The target was the thioesterase domain-containing protein from Novosphingobium malaysiense, possibly shown here as a single domain. Its binding site poses a mixed chemical problem. Greasy and aromatic side chains lie beside a histidine, a glutamine and a glycine-containing loop with exposed backbone. A binder must cover the greasy surface and also satisfy the polar groups around it.

Target sequence: MADKGNNALLGIRYHAHSPEWIELAMPWSEAFVDDPAAGSMATGAIMTLLDNTAGTSIYLQRGGFLPQVTLDLRADYLRPAKPRSTIICRSECFKWNASTALTRGIAYDETPEDPVCHVTATFMLL

The binder was a nanobody, a single antibody domain that makes most of its contacts through three loops, CDR1, CDR2 and CDR3. Residues are numbered sequentially along each chain as shown.

Starting binder sequence: QVQLQESGGGLVQPGGSLRLSCAASGTIYGINNMGWYRQAPGKERELVASIVMGIFTNYAESVEGRFTISRDNVKNTLYLQMNSLKPEDTAMYYCRDFPSKSWGQGTQVTVSS

Predicted structure:
């Protein structure tokens, strides 16, 4: 689900899904590079991808779009993303109740078996 | 208390077409995240088509290009259009609501000359 605003500017788009998880992709763009010499995507752009994907995974489990607010999102980076690479985030909502939902996931540049980071997040369900 | 009722199965010749329906009730948020599975005798149940967020579709490689998943929000019904049917498509077909993890009772599809 490509949303308005930051998602449209970053080119975030649907990539893949399973019954339990969703993947969104952010294509590489020269406009979003922190350090032109390194060619790596800006941390803020990546964090937007992670947050959007995590939130989308909750809609998958709730069966539809409903209001929610990110309470916390943590990314533990294992390595820098490869230069000039599309970043794909996979997220799954693995625990929820009436008021909160927990997600876990990864971001990767080539294969999910070699992730760039691990992501966890907590959402308030409205 | 999501309840699912499949229909539209039957006997058909190779190359023929069938359209399966899955009527859903008890869904609070509609039919946005659902899939079709099939189970042939002696085999495990496998996902053949799914739709998420109401618009994104995915297909098993064995049916891609031949099967189409769709939905009707007004009738609260999920569909599977099956074209160019092969004997290998013979199976009991089930729909599943992913959020509730509910299953229907299935509808038999038999493709035979």
């Amino acid at each position: 689900m490509a949303d308005k605003g930051n998602n449209a500017l970053l080119g975030i788009r649907y990539h893949a899904h399973s019954p339990e998880w969703i993947e969104l992709a952010m294509p590489w763009s020269e406009a979003f590079v922190d350090d032109p010499a390194a060619g790596s995507m800006a941390t803020g752009a990546i964090m937007t991808l992670l947050d959007n994907t995590a939130g989308t995974s909750i809609y998958l489990q709730r069966g539809g779009f409903l209001p929610q607010v990110t309470l916390d999102l943590r990314a533990d980076y294992l390595r820098p993303a490869k230069p000039r690479s599309t970043i794909i985030c996979r997220s799954e909502c693995f625990k929820w109740n009436a008021s909160t939902a927990l997600t876990r996931g990864i971001a990767y540049d080539e294969t999910p078996e070699d992730p760039v980071c691990h992501v966890t997040a907590t959402f308030m369900l409205l | 208390q999501v309840q699912l009722q499949e229909s539209g199965g039957g006997l058909v010749q190779p190359g023929g077409s069938l359209r399966l329906s899955c009527a859903a009730s008890g869904t609070i948020y509609g039919i946005n995240n659902m899939g079709w599975y099939r189970q042939a005798p002696g085999k495990e149940r496998e996902l053949v088509a799914s739709i998420v967020m109401g618009i994104f579709t995915n297909y098993a490689e064995s049916v891609e290009g031949r099967f189409t998943i769709s939905r009707d929000n007004v009738k609260n019904t999920l569909y599977l259009q099956m074209n160019s049917l092969k004997p290998e498509d013979t199976a009991m077909y089930y729909c599943r609501d992913f959020p509730s993890k509910s299953w229907g009772q299935g509808t038999q599809v038999t493709v035979s000359s």

In the starting model, CDR2 lay at the centre. Its Met53 and Phe56 covered greasy surface including the target's Met1, while Ser50, Val52 and Asn58 gathered around the target's His17. CDR1 reached the target's Leu60 and the loop near Gly63, and CDR3 touched the target's Pro19 and Gly63.

All structures here are computed models, and whether each change helped or hurt binding is likewise a prediction that no experiment has checked. Each variant was built from the best design so far, and its mutation was carried forward only if it ranked better.

## Variant 1: serine in place of Tyr29

Serine in place of Tyr29, in CDR1, ranked worse. The tyrosine had packed against the target's Arg62, Gly63 and Leu66. Serine made a hydrogen bond to the backbone of the target's Gly63 but lost that packing. Probably one polar contact did not repay the loss of a broad aromatic surface.

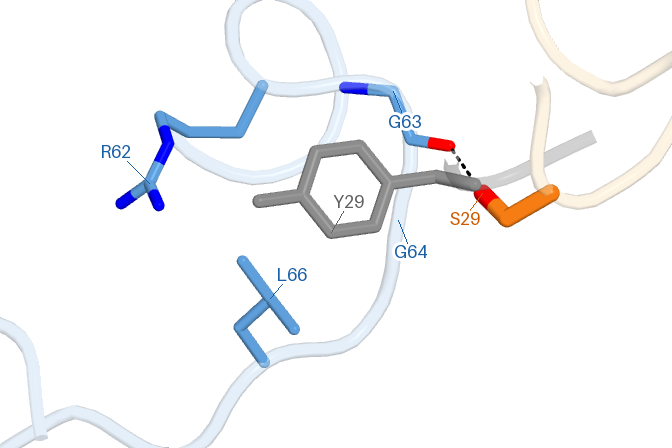
Binder position 29, with the old tyrosine in gray, the new serine in orange and the target's Arg62, Gly63, Gly64 and Leu66 in blue. Dashes in these pictures mark polar contacts in a single prediction; the text goes by what most predictions agree on, which may be fewer bonds.

## Variant 2: leucine in place of Phe56

With leucine in place of Phe56, in CDR2, the modelled interface deteriorated greatly. The phenylalanine had packed on the target's Met1 and Tyr14; for leucine, the model could not settle on a reliable placement. Leucine is greasy but has no aromatic ring, which may be what this spot was missing.

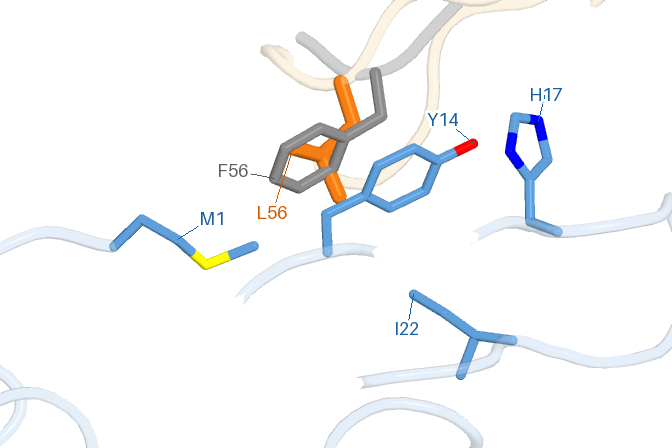
Leucine in place of Phe56, shown with the target's Met1, Tyr14, His17 and Ile22.

## Variant 3: glycine in place of Ser50

Glycine in place of Ser50, in CDR2, was predicted to be severely damaging. Ser50 had hydrogen-bonded to the target's His17. Glycine has no side chain with which to replace that bond, a likely reason for the drop, and the binding pose itself became uncertain.

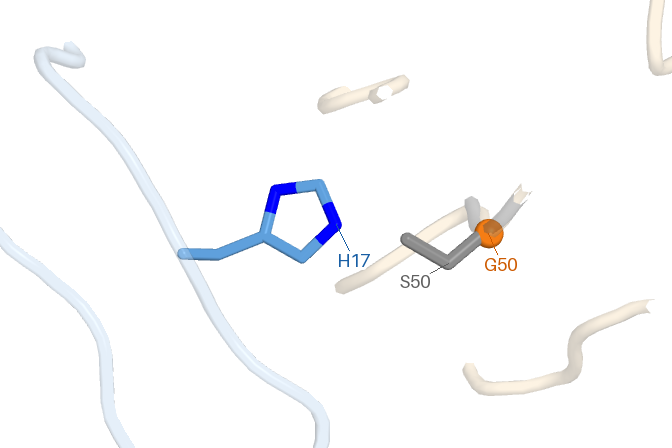
Glycine in place of Ser50, laid onto the earlier design's pose, with the target's His17.

## Variant 4: methionine in place of Phe56

Methionine in place of Phe56 underperformed badly in silico. The original ring had rested on the target's Met1 and Tyr14, and the methionine model offered no dependable pose to compare with it. Methionine is long, flexible and greasy, so greasiness alone was apparently not enough here.

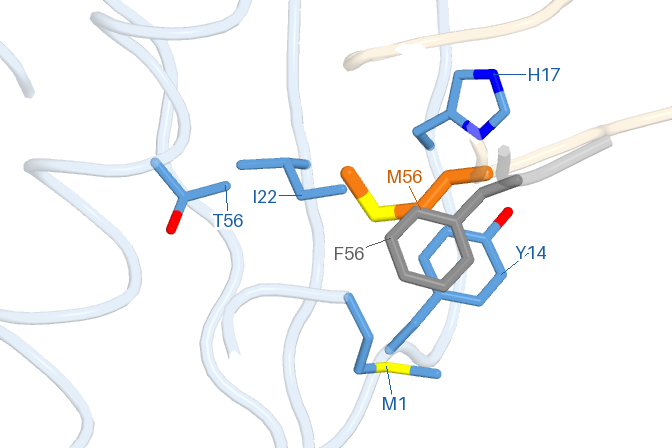
Methionine in place of Phe56, shown with the target's Met1, Tyr14, His17, Ile22 and Thr56.

## Variant 5: leucine in place of Phe98

Leucine in place of Phe98, in CDR3, made the modelled interaction weaker. Both side chains packed on the target's Pro19, so the contact survived in kind. The loss may reflect the smaller, non-aromatic surface that leucine offers to the proline.

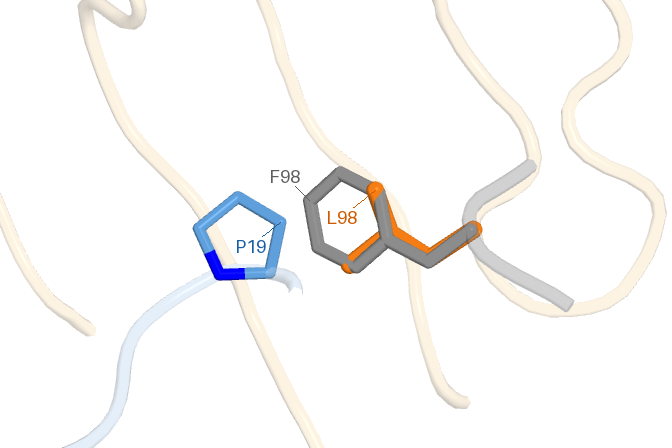
Leucine in place of Phe98, shown with the target's Pro19.

## Variant 6: arginine in place of Val52

Arginine in place of Val52, in CDR2, ranked far worse. The valine had packed on the target's His17 and Leu60. Arginine is much larger and positively charged, a poor match for a small greasy contact, and the predicted complex lost its well-defined arrangement.

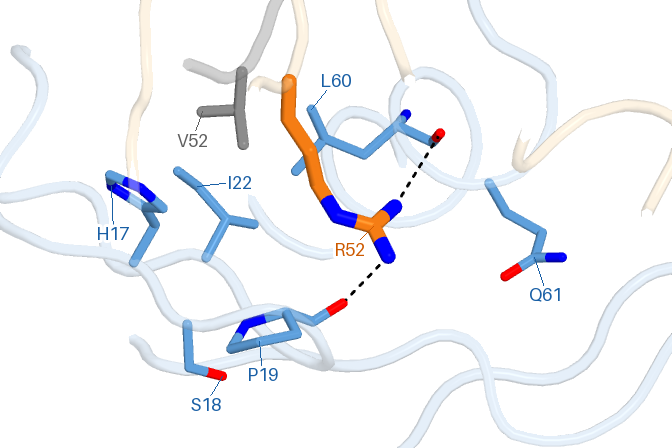
Arginine in place of Val52, shown with the target's His17, Ser18, Pro19, Ile22, Leu60 and Gln61.

## Variant 7: leucine in place of Val52

Leucine in place of Val52 was also predicted to be strongly damaging. This mutation kept the greasy character and added only a little bulk, yet the contacts with the target's His17 and Leu60 could no longer be modelled with confidence. Together with the arginine variant, it suggests that size was tightly limited here.

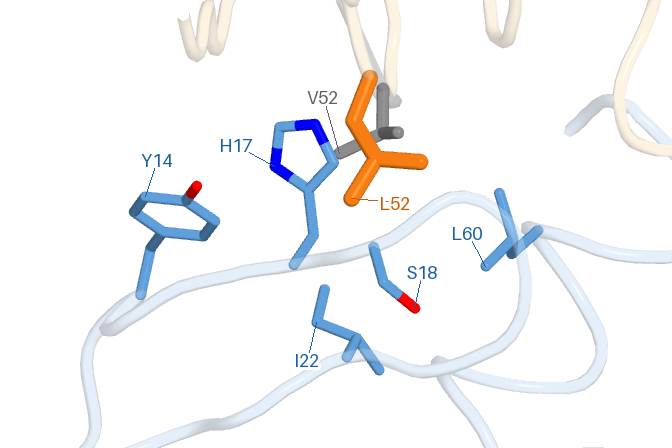
Leucine in place of Val52, shown with the target's Tyr14, His17, Ser18, Ile22 and Leu60.

## Variant 8: proline in place of Lys101

When proline took the place of Lys101, in CDR3, the variant ranked worse. The lysine had only grazed the target's Gln61, and proline made no lasting contact. Elsewhere, Asn58 of the binder lost its packing on the target's His17. How a change in CDR3 would cause that is not clear from the contacts.

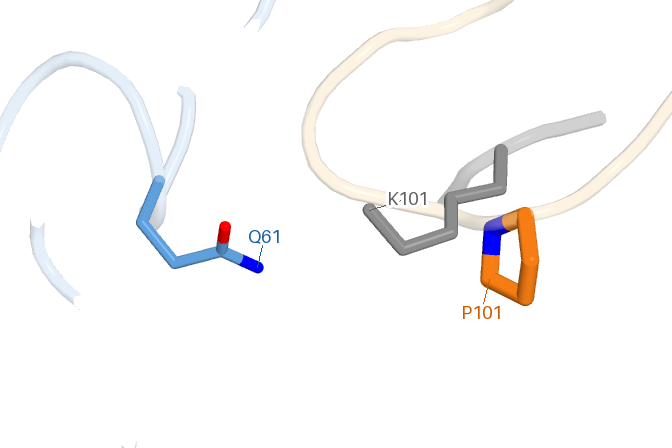
Proline in place of Lys101, shown with the target's Gln61.

## Variant 9: isoleucine in place of Phe98

Isoleucine in place of Phe98 underperformed in silico. Like leucine before it, isoleucine still packed on the target's Pro19. Two greasy but non-aromatic replacements had now ranked below phenylalanine, which fits the idea that the ring's larger flat surface mattered.

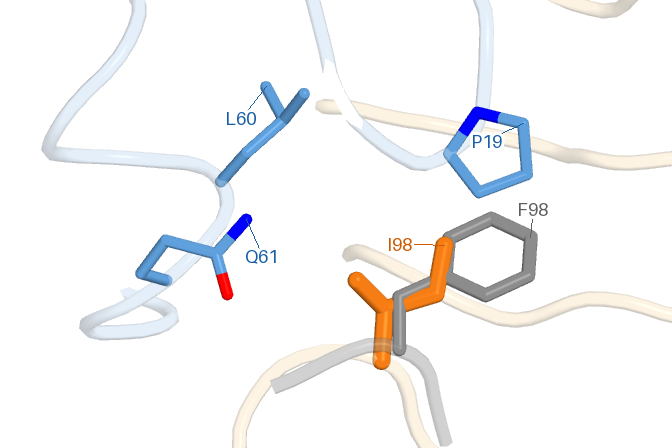
Isoleucine in place of Phe98, shown with the target's Pro19, Leu60 and Gln61.

## Variant 10: phenylalanine in place of Met53

With phenylalanine in place of Met53, in CDR2, the modelled interface improved, and the mutation was carried forward. Methionine had packed on the target's Met1, Thr56 and Tyr59. Phenylalanine kept all three and added the target's Ile22, Leu60 and Phe65. A broad aromatic ring probably suited this largely greasy pocket better.

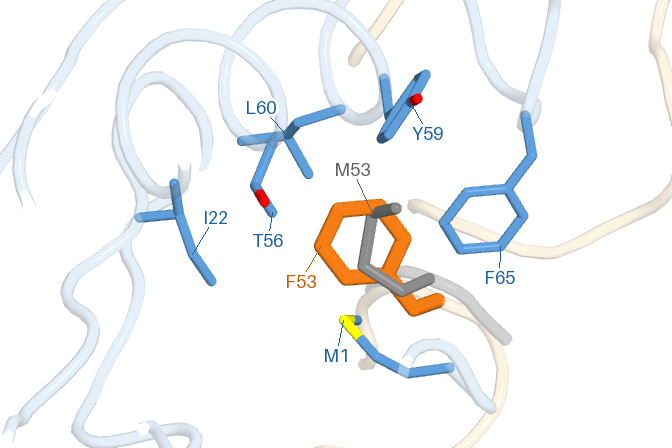
Phenylalanine in place of Met53, shown with the target's Met1, Ile22, Thr56, Tyr59, Leu60 and Phe65.

## Variant 11: isoleucine in place of Pro99

Isoleucine in place of Pro99, in CDR3, sent the ranking far down. Proline had packed on the target's Gln61 and Gly63, and its backbone had hydrogen-bonded to Gln61. Isoleucine kept the packing but not the hydrogen bond. That loss may have contributed, perhaps because the loop's backbone had shifted.

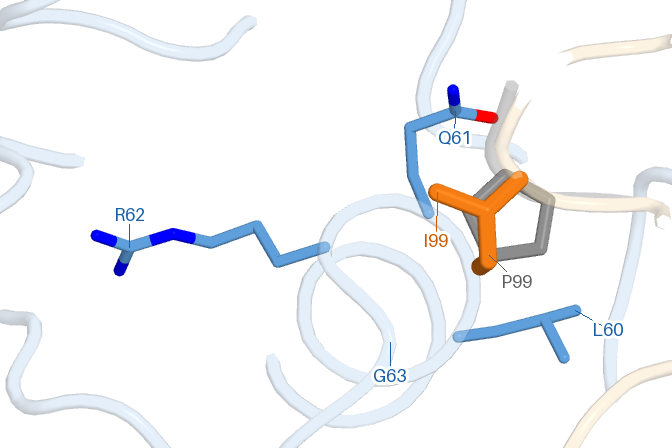
Isoleucine in place of Pro99, shown with the target's Leu60, Gln61, Arg62 and Gly63.

## Variant 12: isoleucine in place of Asn58

Isoleucine in place of Asn58, in CDR2, was predicted to be highly damaging. The asparagine side chain had hydrogen-bonded to the backbone of the target's His17 while also packing on that residue. Isoleucine cannot form a side-chain hydrogen bond, which probably counted against it, and no trustworthy pose emerged.

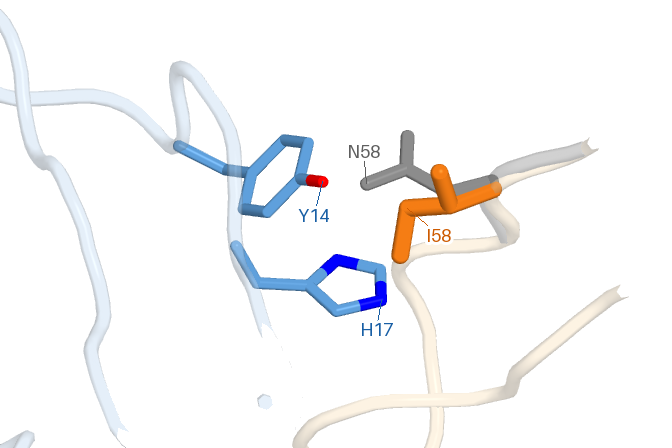
Isoleucine in place of Asn58, laid onto the earlier design's pose, with the target's Tyr14 and His17.

## Variant 13: asparagine in place of Ser50

Asparagine in place of Ser50 weakened the modelled interaction severely. Asparagine can form hydrogen bonds, yet the model did not reliably re-create serine's bond to the target's His17. Since asparagine is larger than serine, polarity without small size was perhaps not enough.

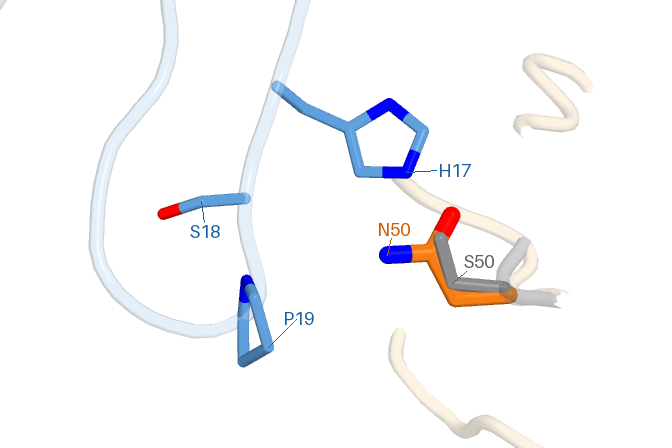
Asparagine in place of Ser50, laid onto the earlier design's pose, with the target's His17, Ser18 and Pro19.

## Variant 14: lysine in place of Asn58

Lysine in place of Asn58 outperformed the best design so far in silico and replaced it. Both side chains hydrogen-bonded to the backbone of the target's His17 and packed on that residue, so the listed contacts do not explain the gain. Lysine's greater length and positive charge are possible sources, but neither was isolated.

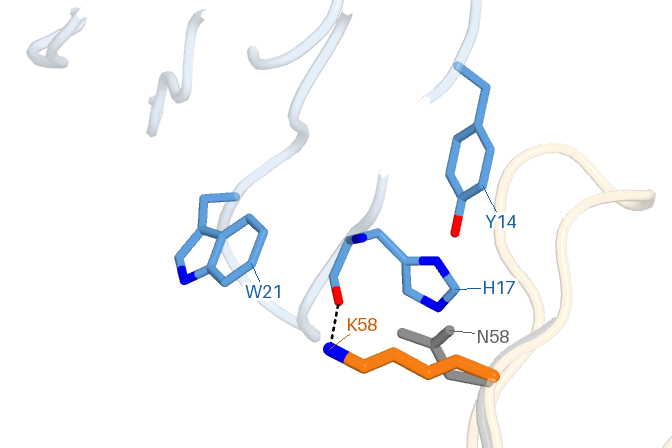
Lysine in place of Asn58, shown with the target's Tyr14, His17 and Trp21.

## Variant 15: isoleucine in place of Phe56

Isoleucine in place of Phe56 ranked far worse. It still packed on the target's Tyr14 but lost Met1. Elsewhere, the binder's Asn32 gained a hydrogen bond to the backbone of the target's Gly63, and Pro99 packed on Gln61. These gains evidently did not compensate. As with leucine and methionine, the aromatic ring was missing.

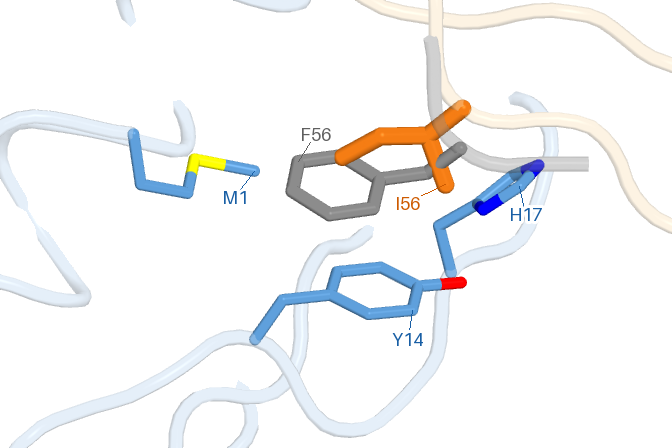
Isoleucine in place of Phe56, shown with the target's Met1, Tyr14 and His17.

## Variant 16: tyrosine in place of Lys101

Tyrosine in place of Lys101 caused the modelled interface to deteriorate. Lysine had made only marginal contact with the target's Gln61 and Trp96, whereas tyrosine formed a hydrogen bond to Gln61. The contacts therefore do not explain the result, a reminder that an added hydrogen bond need not improve a design.

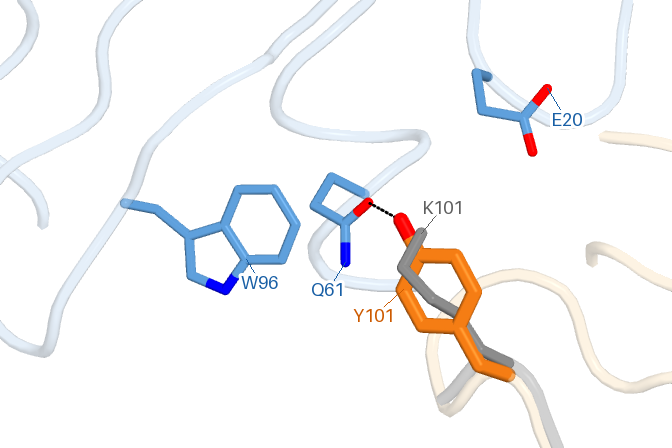
Tyrosine in place of Lys101, shown with the target's Glu20, Gln61 and Trp96.

## Variant 17: valine in place of Phe53

Valine in place of Phe53 was predicted to be very damaging. Of the six target residues the ring had touched, valine kept only Phe65. Several contacts also rearranged: Asn32 and Asn33 of the binder gained hydrogen bonds to the target's backbone, while Pro99 lost its bond to Gln61 and its packing on Gly63. Valine was probably too small to fill the pocket.

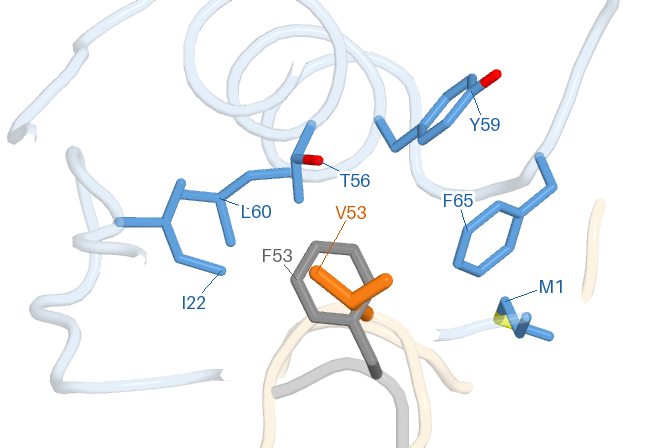
Valine in place of Phe53, shown with the target's Met1, Ile22, Thr56, Tyr59, Leu60 and Phe65.

## Variant 18: tyrosine in place of Lys58

Tyrosine in place of Lys58 ranked worse. Lysine had both hydrogen-bonded to the backbone of the target's His17 and packed on it; tyrosine kept only a glancing contact. Losing that anchor is a plausible reason, and tyrosine's size and polarity did not make up for it.

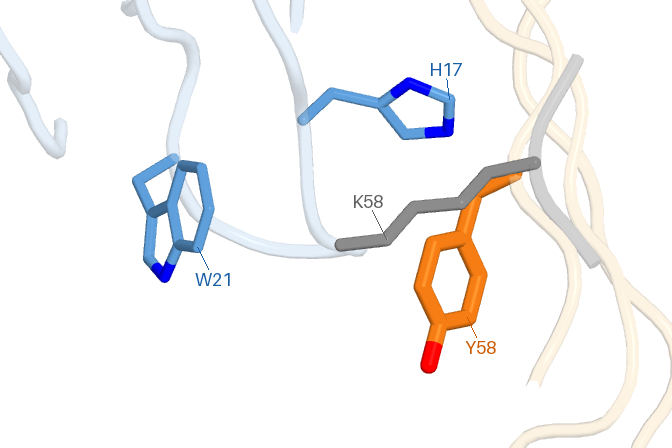
Tyrosine in place of Lys58, shown with the target's His17 and Trp21.

## Variant 19: leucine in place of Ser50

Leucine in place of Ser50 greatly weakened the modelled interaction. Leucine is bulkier than serine and cannot hydrogen-bond through its side chain to the target's His17. Either difference could have hurt, and the model gave no firm position for the new residue.

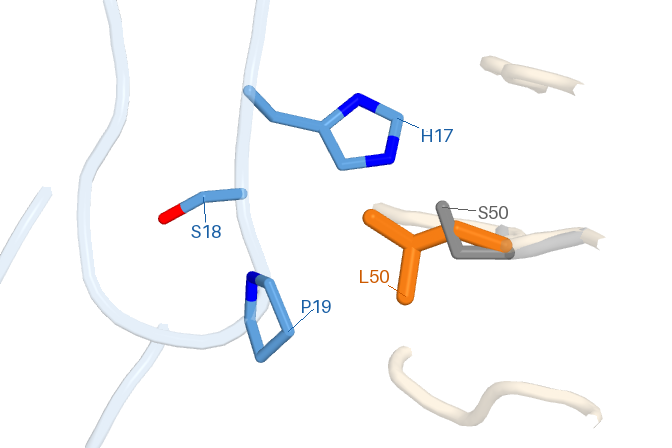
Leucine in place of Ser50, laid onto the earlier design's pose, with the target's His17, Ser18 and Pro19.

## The best design overall

The best design carried two mutations, phenylalanine in place of Met53 and lysine in place of Asn58. It ranked far better than the starting binder, and its interface was modelled with confidence.

Final binder sequence: QVQLQESGGGLVQPGGSLRLSCAASGTIYGINNMGWYRQAPGKERELVASIVFGIFTKYAESVEGRFTISRDNVKNTLYLQMNSLKPEDTAMYYCRDFPSKSWGQGTQVTVSS

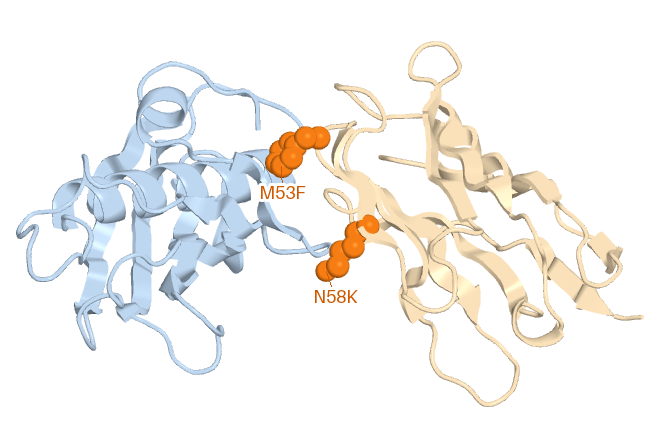
The whole final complex, with the target in pale blue, the binder in pale orange and the side chains that differ from the start as orange spheres.

## What this target wants from a binder

The predictions favor a CDR2 that fills the greasy surface and stays polar beside the target's His17. Position 53 favored a broad aromatic side chain: phenylalanine ranked above both methionine and valine. Position 56 also favored phenylalanine, and leucine, methionine and isoleucine all fell far behind.

Around His17, position 50 favored serine, which is small and able to hydrogen-bond; glycine, asparagine and leucine each failed to match it. Position 52 favored valine, and both larger replacements were strongly disfavored. Position 58 favored a side chain that hydrogen-bonds to His17's backbone, with lysine ahead of asparagine for reasons the contacts leave open.

At the edges, the predictions favor tyrosine at position 29, phenylalanine at 98 against the target's Pro19, and proline at 99, though 29 and 99 were each tested only once. Lysine at 101 ranked above proline and tyrosine despite its slight contact, so it is best left alone without a firm explanation. The main things to avoid are extra bulk at 50 or 52, loss of the aromatic ring at 53, 56 or 98, and trading established packing for a single new hydrogen bond.